The target is an acyl-CoA thioester hydrolase from Sulfobacillus.

Target sequence: MQGILIGGKRFVHETEIRVRFCETDANKHVSQVSYVIYFEQARTEFIDSLIGEDFDWWSERYSLVLARQSISYLAPAYFRQVLKVYTGIASIGRSSLNLYHLVIEKEHGTLIANQDSTIVLIDQETQRSHAWPDSFRERVIALLNDDVS

Starting minibinder: MAEPDFLRPIFDALAGYPNRTFRLEFSDGTSFESNDPEEFRDRIVEYVEEHGDVVAVAIFDADGKQIVFITFNIRYLEYLDD

Structure prediction before any mutation:
Amino acid sequence: MQGILIGGKRFVHETEIRVRFCETDANKHVSQVSYVIYFEQARTEFIDSLIGEDFDWWSERYSLVLARQSISYLAPAYFRQVLKVYTGIASIGRSSLNLYHLVIEKEHGTLIANQDSTIVLIDQETQRSHAWPDSFRERVIALLNDDVS
Amino acid sequence: MAEPDFLRPIFDALAGYPNRTFRLEFSDGTSFESNDPEEFRDRIVEYVEEHGDVVAVAIFDADGKQIVFITFNIRYLEYLDD
Repeated sequence: MQGILIGGKRFVHETEIRVRFCETDANKHVSQVSYVIYFEQARTEFIDSLIGEDFDWWSERYSLVLARQSISYLAPAYFRQVLKVYTGIASIGRSSLNLYHLVIEKEHGTLIANQDSTIVLIDQETQRSHAWPDSFRERVIALLNDDVS
Repeated sequence: MAEPDFLRPIFDALAGYPNRTFRLEFSDGTSFESNDPEEFRDRIVEYVEEHGDVVAVAIFDADGKQIVFITFNIRYLEYLDD
């Protein structure tokens, strides 16, 4: 499994977004909340690509929660543009996963926004963090070790 | 409560934007604007000790355009210390 290098950072997943009218504000620019949704979609798609059947990911007991995020708005995006949201892995802890994302406008290659975030696996019955399943951790580590050199 | 380790990413992020106006928003609807990151540090620490809730920070350039949006969930950040 190979990634792509952009600005010295490695990205291992991409999500394509076509900007819809409802995602823009009265000034015809993509709104702040829309970027939050784009990053959530990219994060969810990436995580879905790594989950397996060896853990009850869909039960009400376990939740993936967003502990923090930081979004930088670099340039505007507009209705009907196609955006590529690239996802990379910064690190994995016992119950946490640090991700980063980059939004690039597909036609001109314009840097639109970036984001970094920390998600945590929570056991809702105990209300404490829960260690990643071993298989999930192994898949994440395989991606971290599968460098584009 | 002084939890400098889990608050460090917040303060590091703010330090990266010198000469900016910051608006700190708390989940109880109150907000605070300042150009002094030290004022934010004290306010965030005080808030966490009293409420332990969600904090959002908007950062603006000199023209009043928002350039950064940061959110923290203090409760979920504490799980990182588990």

All structures and binding effects described here were computed, and none was measured.

## Variant 1: Asp82→Glu

Asp82, the binder's last residue, lay in loose contact with target Arg94, Arg128 and Ser129. Lengthening it to glutamate made no appreciable difference to predicted binding. Glu82 rested against Arg128 and hydrogen-bonded to Ser129, but such bonds at a mobile chain end may gain little over bonds to water. The starting design remained the running best.

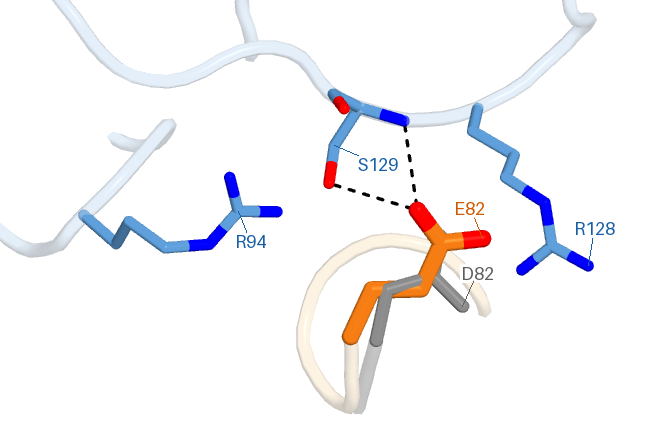
Asp82→Glu beside target Arg94, Arg128 and Ser129, with the old side chain in gray, the new one in orange and target residues in blue. Here and below, any dashes link polar atoms that lie close in one sampled model; some don't hold up in repeat predictions, and the text doesn't count them.

## Variant 2: Tyr79→Thr

Tyr79, in the binder's C-terminal loop, lay against target Ile122, Gln127 and Arg128. Threonine was predicted to be tolerated, with no gain, and was not kept. It gave up the ring's packing, while its backbone hydrogen-bonded to target Ser129, perhaps an even trade.

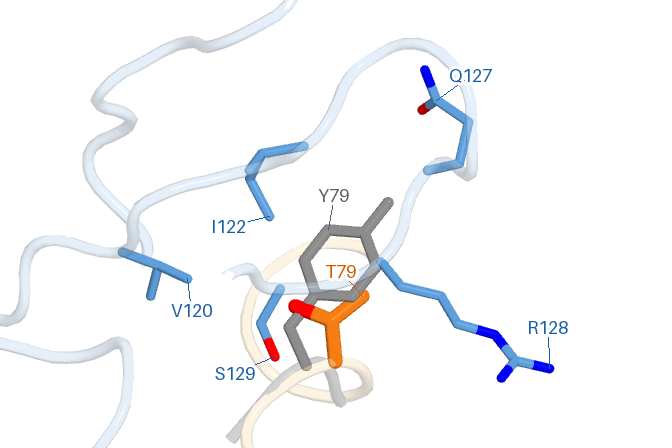
Tyr79→Thr with target Val120, Ile122, Gln127, Arg128 and Ser129.

## Variant 3: Tyr79→Asp

The same tyrosine, with its contacts to target Ile122, Gln127 and Arg128, was replaced by an acid. The variant came out about level in the prediction, so Tyr79 stayed. Asp79 hydrogen-bonded to target Ser129, and binder Tyr76 shifted its packing from target Ala67 to Ile122. In this setting, the ring at position 79 seemed replaceable.

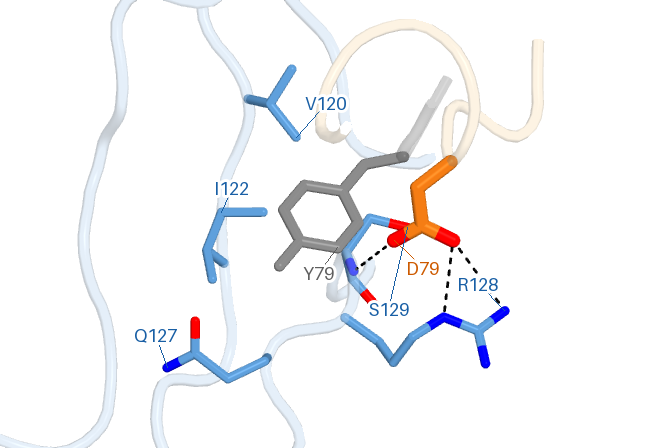
Tyr79→Asp with target Val120, Ile122, Gln127, Arg128 and Ser129.

## Variant 4: Ile70→Asn

Ile70 sat against target Ser70, in the binder's fourth strand, which paired with a target strand. Asparagine was predicted to impair binding and was discarded. It kept the contact and added a hydrogen bond to the serine. However, asparagine suits β-strands poorly compared with β-branched isoleucine, which may have outweighed the new bond.

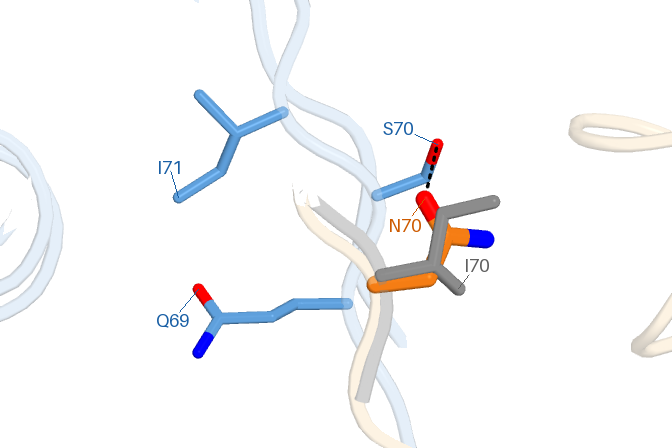
Ile70→Asn with target Gln69, Ser70 and Ile71.

## Variant 5: Ile67→Tyr

At the start of that strand, binder Ile67 shared a backbone hydrogen bond with target Tyr73. The predicted effect of tyrosine was strongly negative. The bond disappeared, and Tyr67 only grazed target Ile71, Ser72 and Tyr73. Binder Gln66 and Phe69 gained contacts with target Gln32 and Val36, but the bulky ring had probably disturbed this end of the pairing. Ile67 was retained.

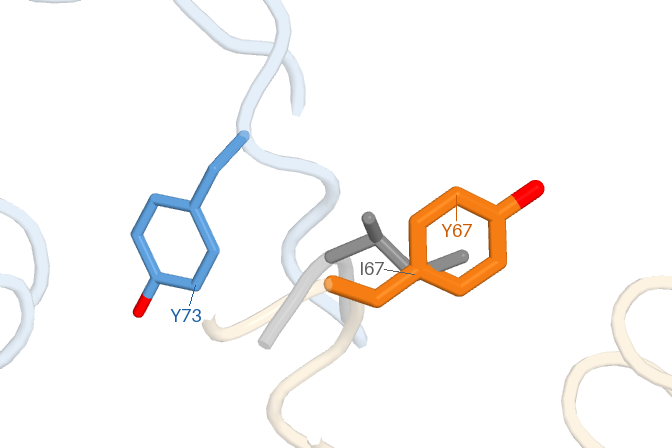
Ile67→Tyr with target Tyr73.

## Variant 6: Tyr76→Gln

Binder Tyr76 reached from the loop to cover target Val65 and Ala67. With glutamine there, the design came out behind in the prediction and was dropped. Gln76 touched the same residues, but a flexible polar amide probably covers this nonpolar patch less well than a broad aromatic ring.

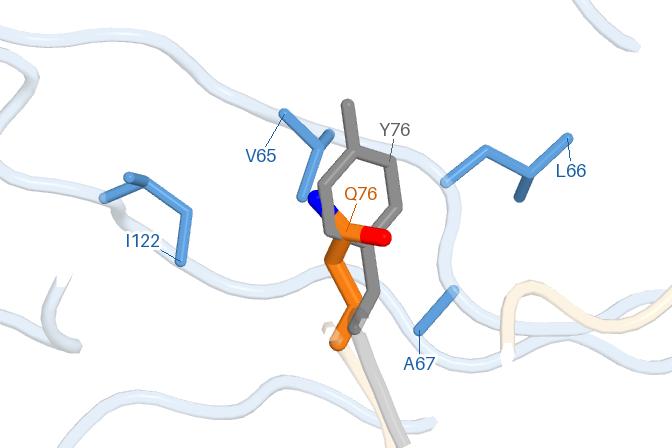
Tyr76→Gln with target Val65, Leu66, Ala67 and Ile122.

## Variant 7: Arg75→Leu

Arg75, in the binder's loop, only brushed target Gln127. Leucine was expected to hurt binding severely and was not adopted. Leu75 made no lasting contact with the target. Losing so faint a contact hardly explains the result; the arginine may have mattered for the binder's own shape or charge.

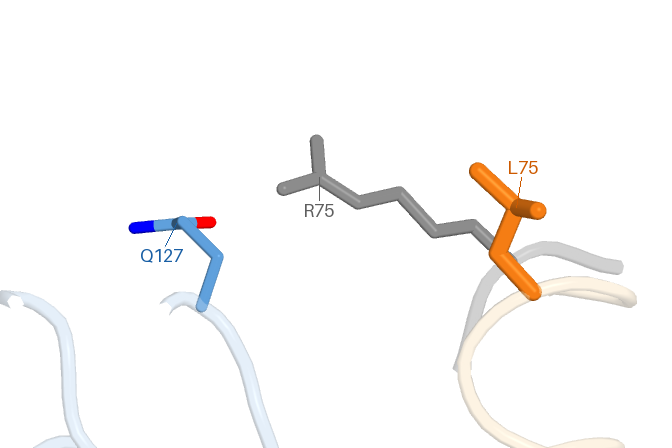
Arg75→Leu with target Gln127.

## Variant 8: Arg75→Val

Valine next replaced the same arginine at the fringe of target Gln127. It was predicted to be highly damaging, and the binder could no longer be placed reliably on the target. With both aliphatic replacements faring badly, a long or charged side chain seemed important here, and Arg75 stayed.

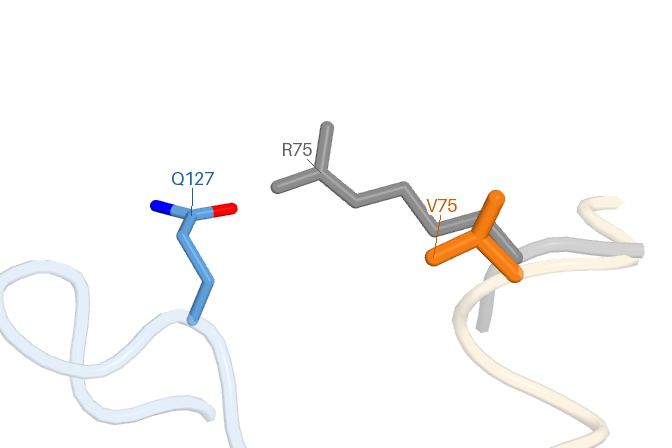
Arg75→Val with target Gln127.

## Variant 9: Leu77→Tyr

Leu77 of the binder's loop leaned on target Ala67. Tyrosine had a negative predicted effect and was set aside. Tyr77 reached both Ala67 and Arg68 of the target, while binder Phe69 and Tyr76 picked up target Val36 and Ile122. These added contacts do not explain the loss, though the larger ring may have strained the loop.

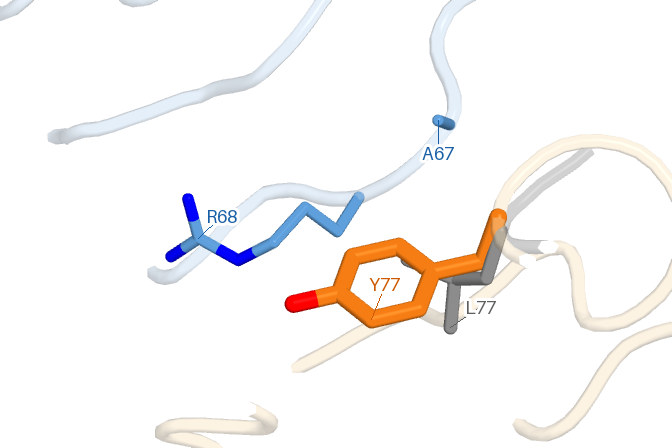
Leu77→Tyr with target Ala67 and Arg68.

## Variant 10: Leu80→Ile

Leu80, near the binder's C-terminus, lay on Thr118 and Val120 of the target's sheet. Its isomer isoleucine was predicted to improve binding greatly, and this variant became the running best.

Ile80 kept Thr118 and exchanged Val120 for Arg68. Binder Tyr79 gained target Val120 and Ser129, and Tyr76 gained Ile122, while Tyr76 and Leu77 both left Ala67. Moving the side chain's branch point closer to the backbone apparently reseated the whole loop in a better fit.

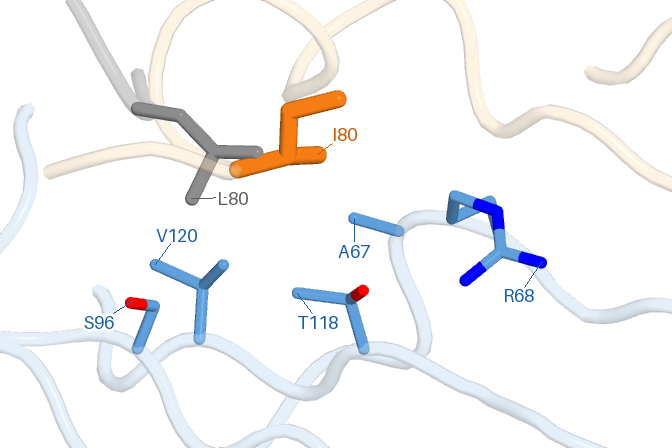
Leu80→Ile with target Ala67, Arg68, Ser96, Thr118 and Val120.

## Variant 11: Gln66→Leu

Just before the pairing strand, binder Gln66 lightly touched target Gln32 and Tyr73. Leucine came out behind the running best in the prediction and was not kept. Leu66 packed more closely on both residues, so contacts alone do not account for the outcome. This partly polar site may prefer an amide.

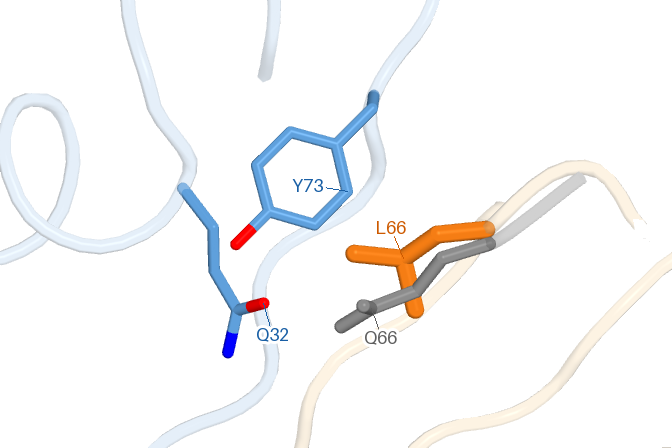
Gln66→Leu with target Gln32 and Tyr73.

## Variant 12: Phe72→His

Phe72, in the binder's pairing strand, made only glancing contact with target Ala67 and Arg68. Histidine was predicted to impair binding sharply, and no dependable arrangement of the complex emerged. The phenyl ring may have supported the binder's hydrophobic core, a job for which a smaller polar ring is poorly suited. Phe72 remained.

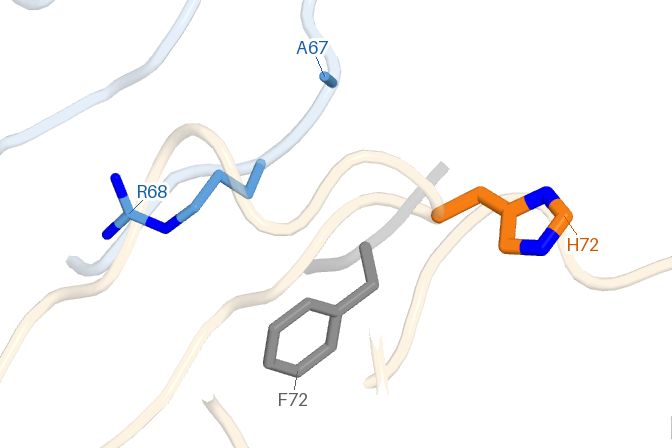
Phe72→His, laid onto the earlier design's pose, with target Ala67 and Arg68.

## Variant 13: Val68→Arg

Binder Val68 skimmed the target strand from Ser70 to Tyr73. Arginine left predicted binding essentially unchanged and was not carried forward. The new side chain lay along target Ser70, Ile71 and Ser72, hydrogen-bonded to both serines and Asn114, and formed a salt bridge with Asp116. Elsewhere, binder Ile80 reached target Ala67, and Asp82 made a backbone bond with Ser96. The cost of desolvating and ordering a long charged side chain may have cancelled these gains.

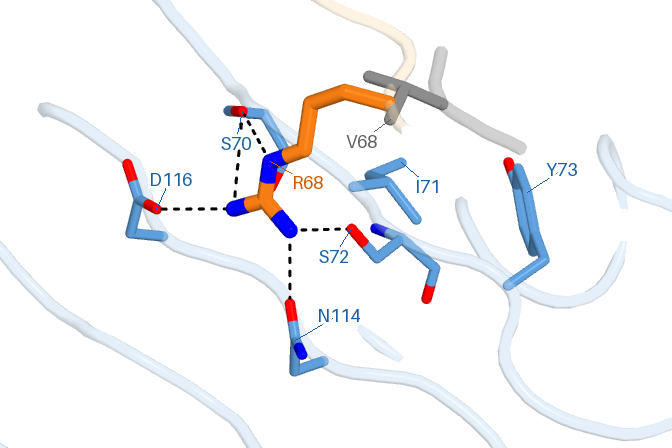
Val68→Arg with target Ser70, Ile71, Ser72, Tyr73, Asn114 and Asp116.

## Variant 14: Tyr79→Asp

Aspartate was tried again, now alongside Ile80, where binder Tyr79 covered target Val120, Ile122, Arg128 and Ser129. The variant fell far behind the running best in the prediction and was discarded.

Asp79 formed a salt bridge with Arg128 and hydrogen bonds with Ser129, but left Val120 and Ile122. Binder Ile80 slid from target Arg68 and Thr118 to Ser96 and Val120, and Asp82 lost its backbone bond to Arg94. Since the same substitution had been neutral alongside Leu80, the advantage of Ile80 probably depended on Tyr79 holding the loop in place.

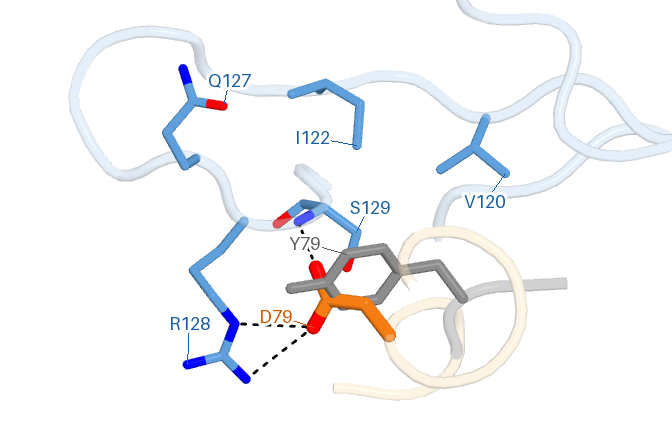
Tyr79→Asp with target Val120, Ile122, Gln127, Arg128 and Ser129.

## Variant 15: Ile67→Leu

Binder Ile67, backbone-bonded to target Tyr73, was exchanged for its isomer. Leucine was expected to hurt binding, so isoleucine stayed. The backbone bond survived, and binder Ile80 gained target Ala67, leaving no obvious defect in the contacts. Both leucine and tyrosine lack β-branching, which suggests that isoleucine's shape helped to steady this strand.

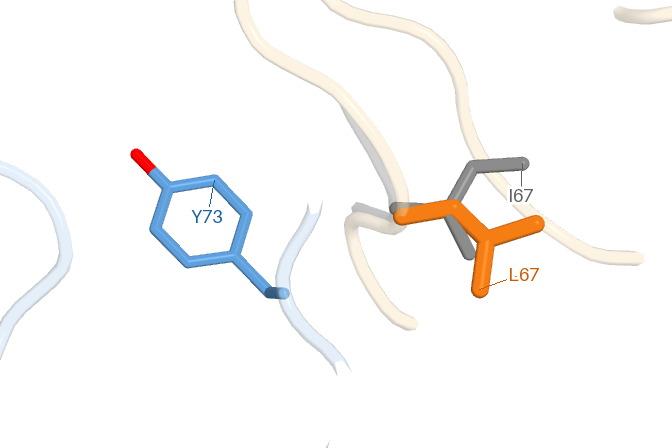
Ile67→Leu with target Tyr73.

## Variant 16: Thr71→Gln

In the middle of the pairing strand, binder Thr71 hydrogen-bonded to target Gln69 through both backbone and side chain. Glutamine was predicted to be advantageous, and it joined Ile80 in the new running best. Gln71 preserved both kinds of bond, while binder Phe69 gained packing on target Ile71 and Tyr76 recovered Ala67. The longer side chain may have reached its partner more comfortably, letting the strands settle together.

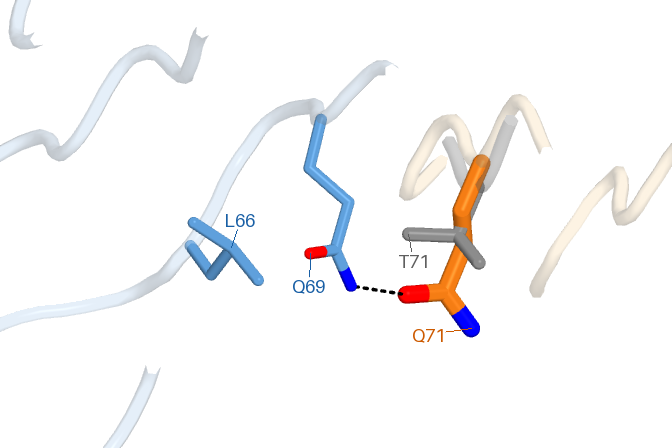
Thr71→Gln with target Leu66 and Gln69.

## Variant 17: Val68→His

Binder Val68, still in light contact with target Ser70 through Tyr73, was changed to histidine. The predicted effect was strongly negative, and valine was kept. His68 hydrogen-bonded to target Ser70, Ser72 and the Ile71 backbone, and packed on Ile71 and Ser72. Farther away, binder Tyr79 lost its packing on Val120, Arg128 and Ser129, gaining only a backbone bond to Ser129. Unlike flexible arginine, the rigid ring may have shifted the binder at the loop's expense.

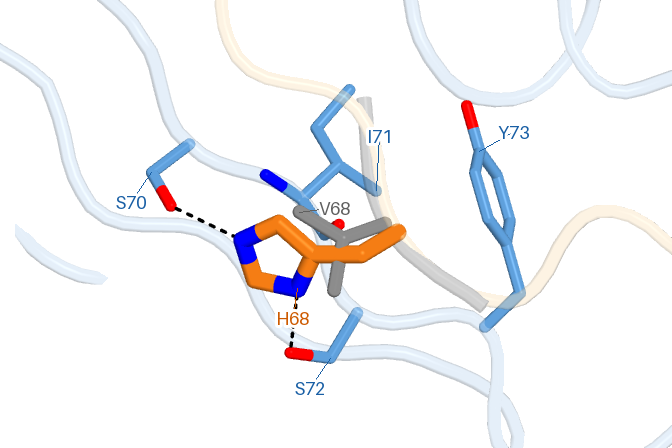
Val68→His with target Ser70, Ile71, Ser72 and Tyr73.

## The final design and the target's preferences

The best design overall carried Thr71→Gln/Leu80→Ile. It came out far ahead of the start in the prediction, with a confidently modelled interface.

Final minibinder: MAEPDFLRPIFDALAGYPNRTFRLEFSDGTSFESNDPEEFRDRIVEYVEEHGDVVAVAIFDADGKQIVFIQFNIRYLEYIDD

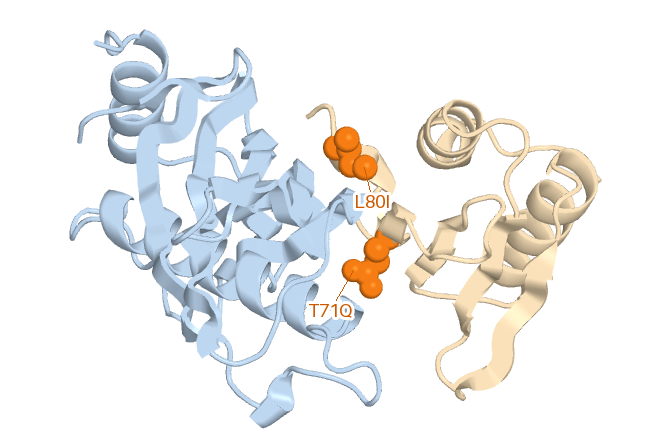
The final complex, with the target in pale blue, the binder in pale orange and the side chains that differ from the start as orange spheres.

The predictions favor a binder that extends the target's sheet. Binder Ile67, Phe69, Gln71 and Asn73 made backbone hydrogen bonds with target Tyr73, Ile71, Gln69 and Ala67, respectively. Along this strand, the preferred side chains were β-branched isoleucine at 67 and 70, a long amide at 71 and a nonpolar ring at 72. Position 68 accepted valine or arginine, and glutamine was preferred to leucine at 66.

The predictions also favor a well-seated C-terminal loop. Binder Tyr76 covered target Val65, Ala67 and Ile122, Tyr79 covered Val120, Ile122, Arg128 and Ser129, and Ile80 fitted against Arg68 and Thr118. The aromatic ring at 79 and the β-branched residue at 80 appear best kept together. Binder Asp82 finished the interface with a salt bridge to target Arg94 and hydrogen bonds to Arg94, Ser95 and Ser129.

The predictions argue against tyrosine at binder positions 67 and 77, histidine at 68 and 72, aliphatic replacements for Arg75, and polar replacements for Ile70, Tyr76 or, once Ile80 is present, Tyr79. Extra hydrogen bonds and salt bridges did not by themselves improve predicted binding, whereas both gains came with new packing by neighboring binder residues.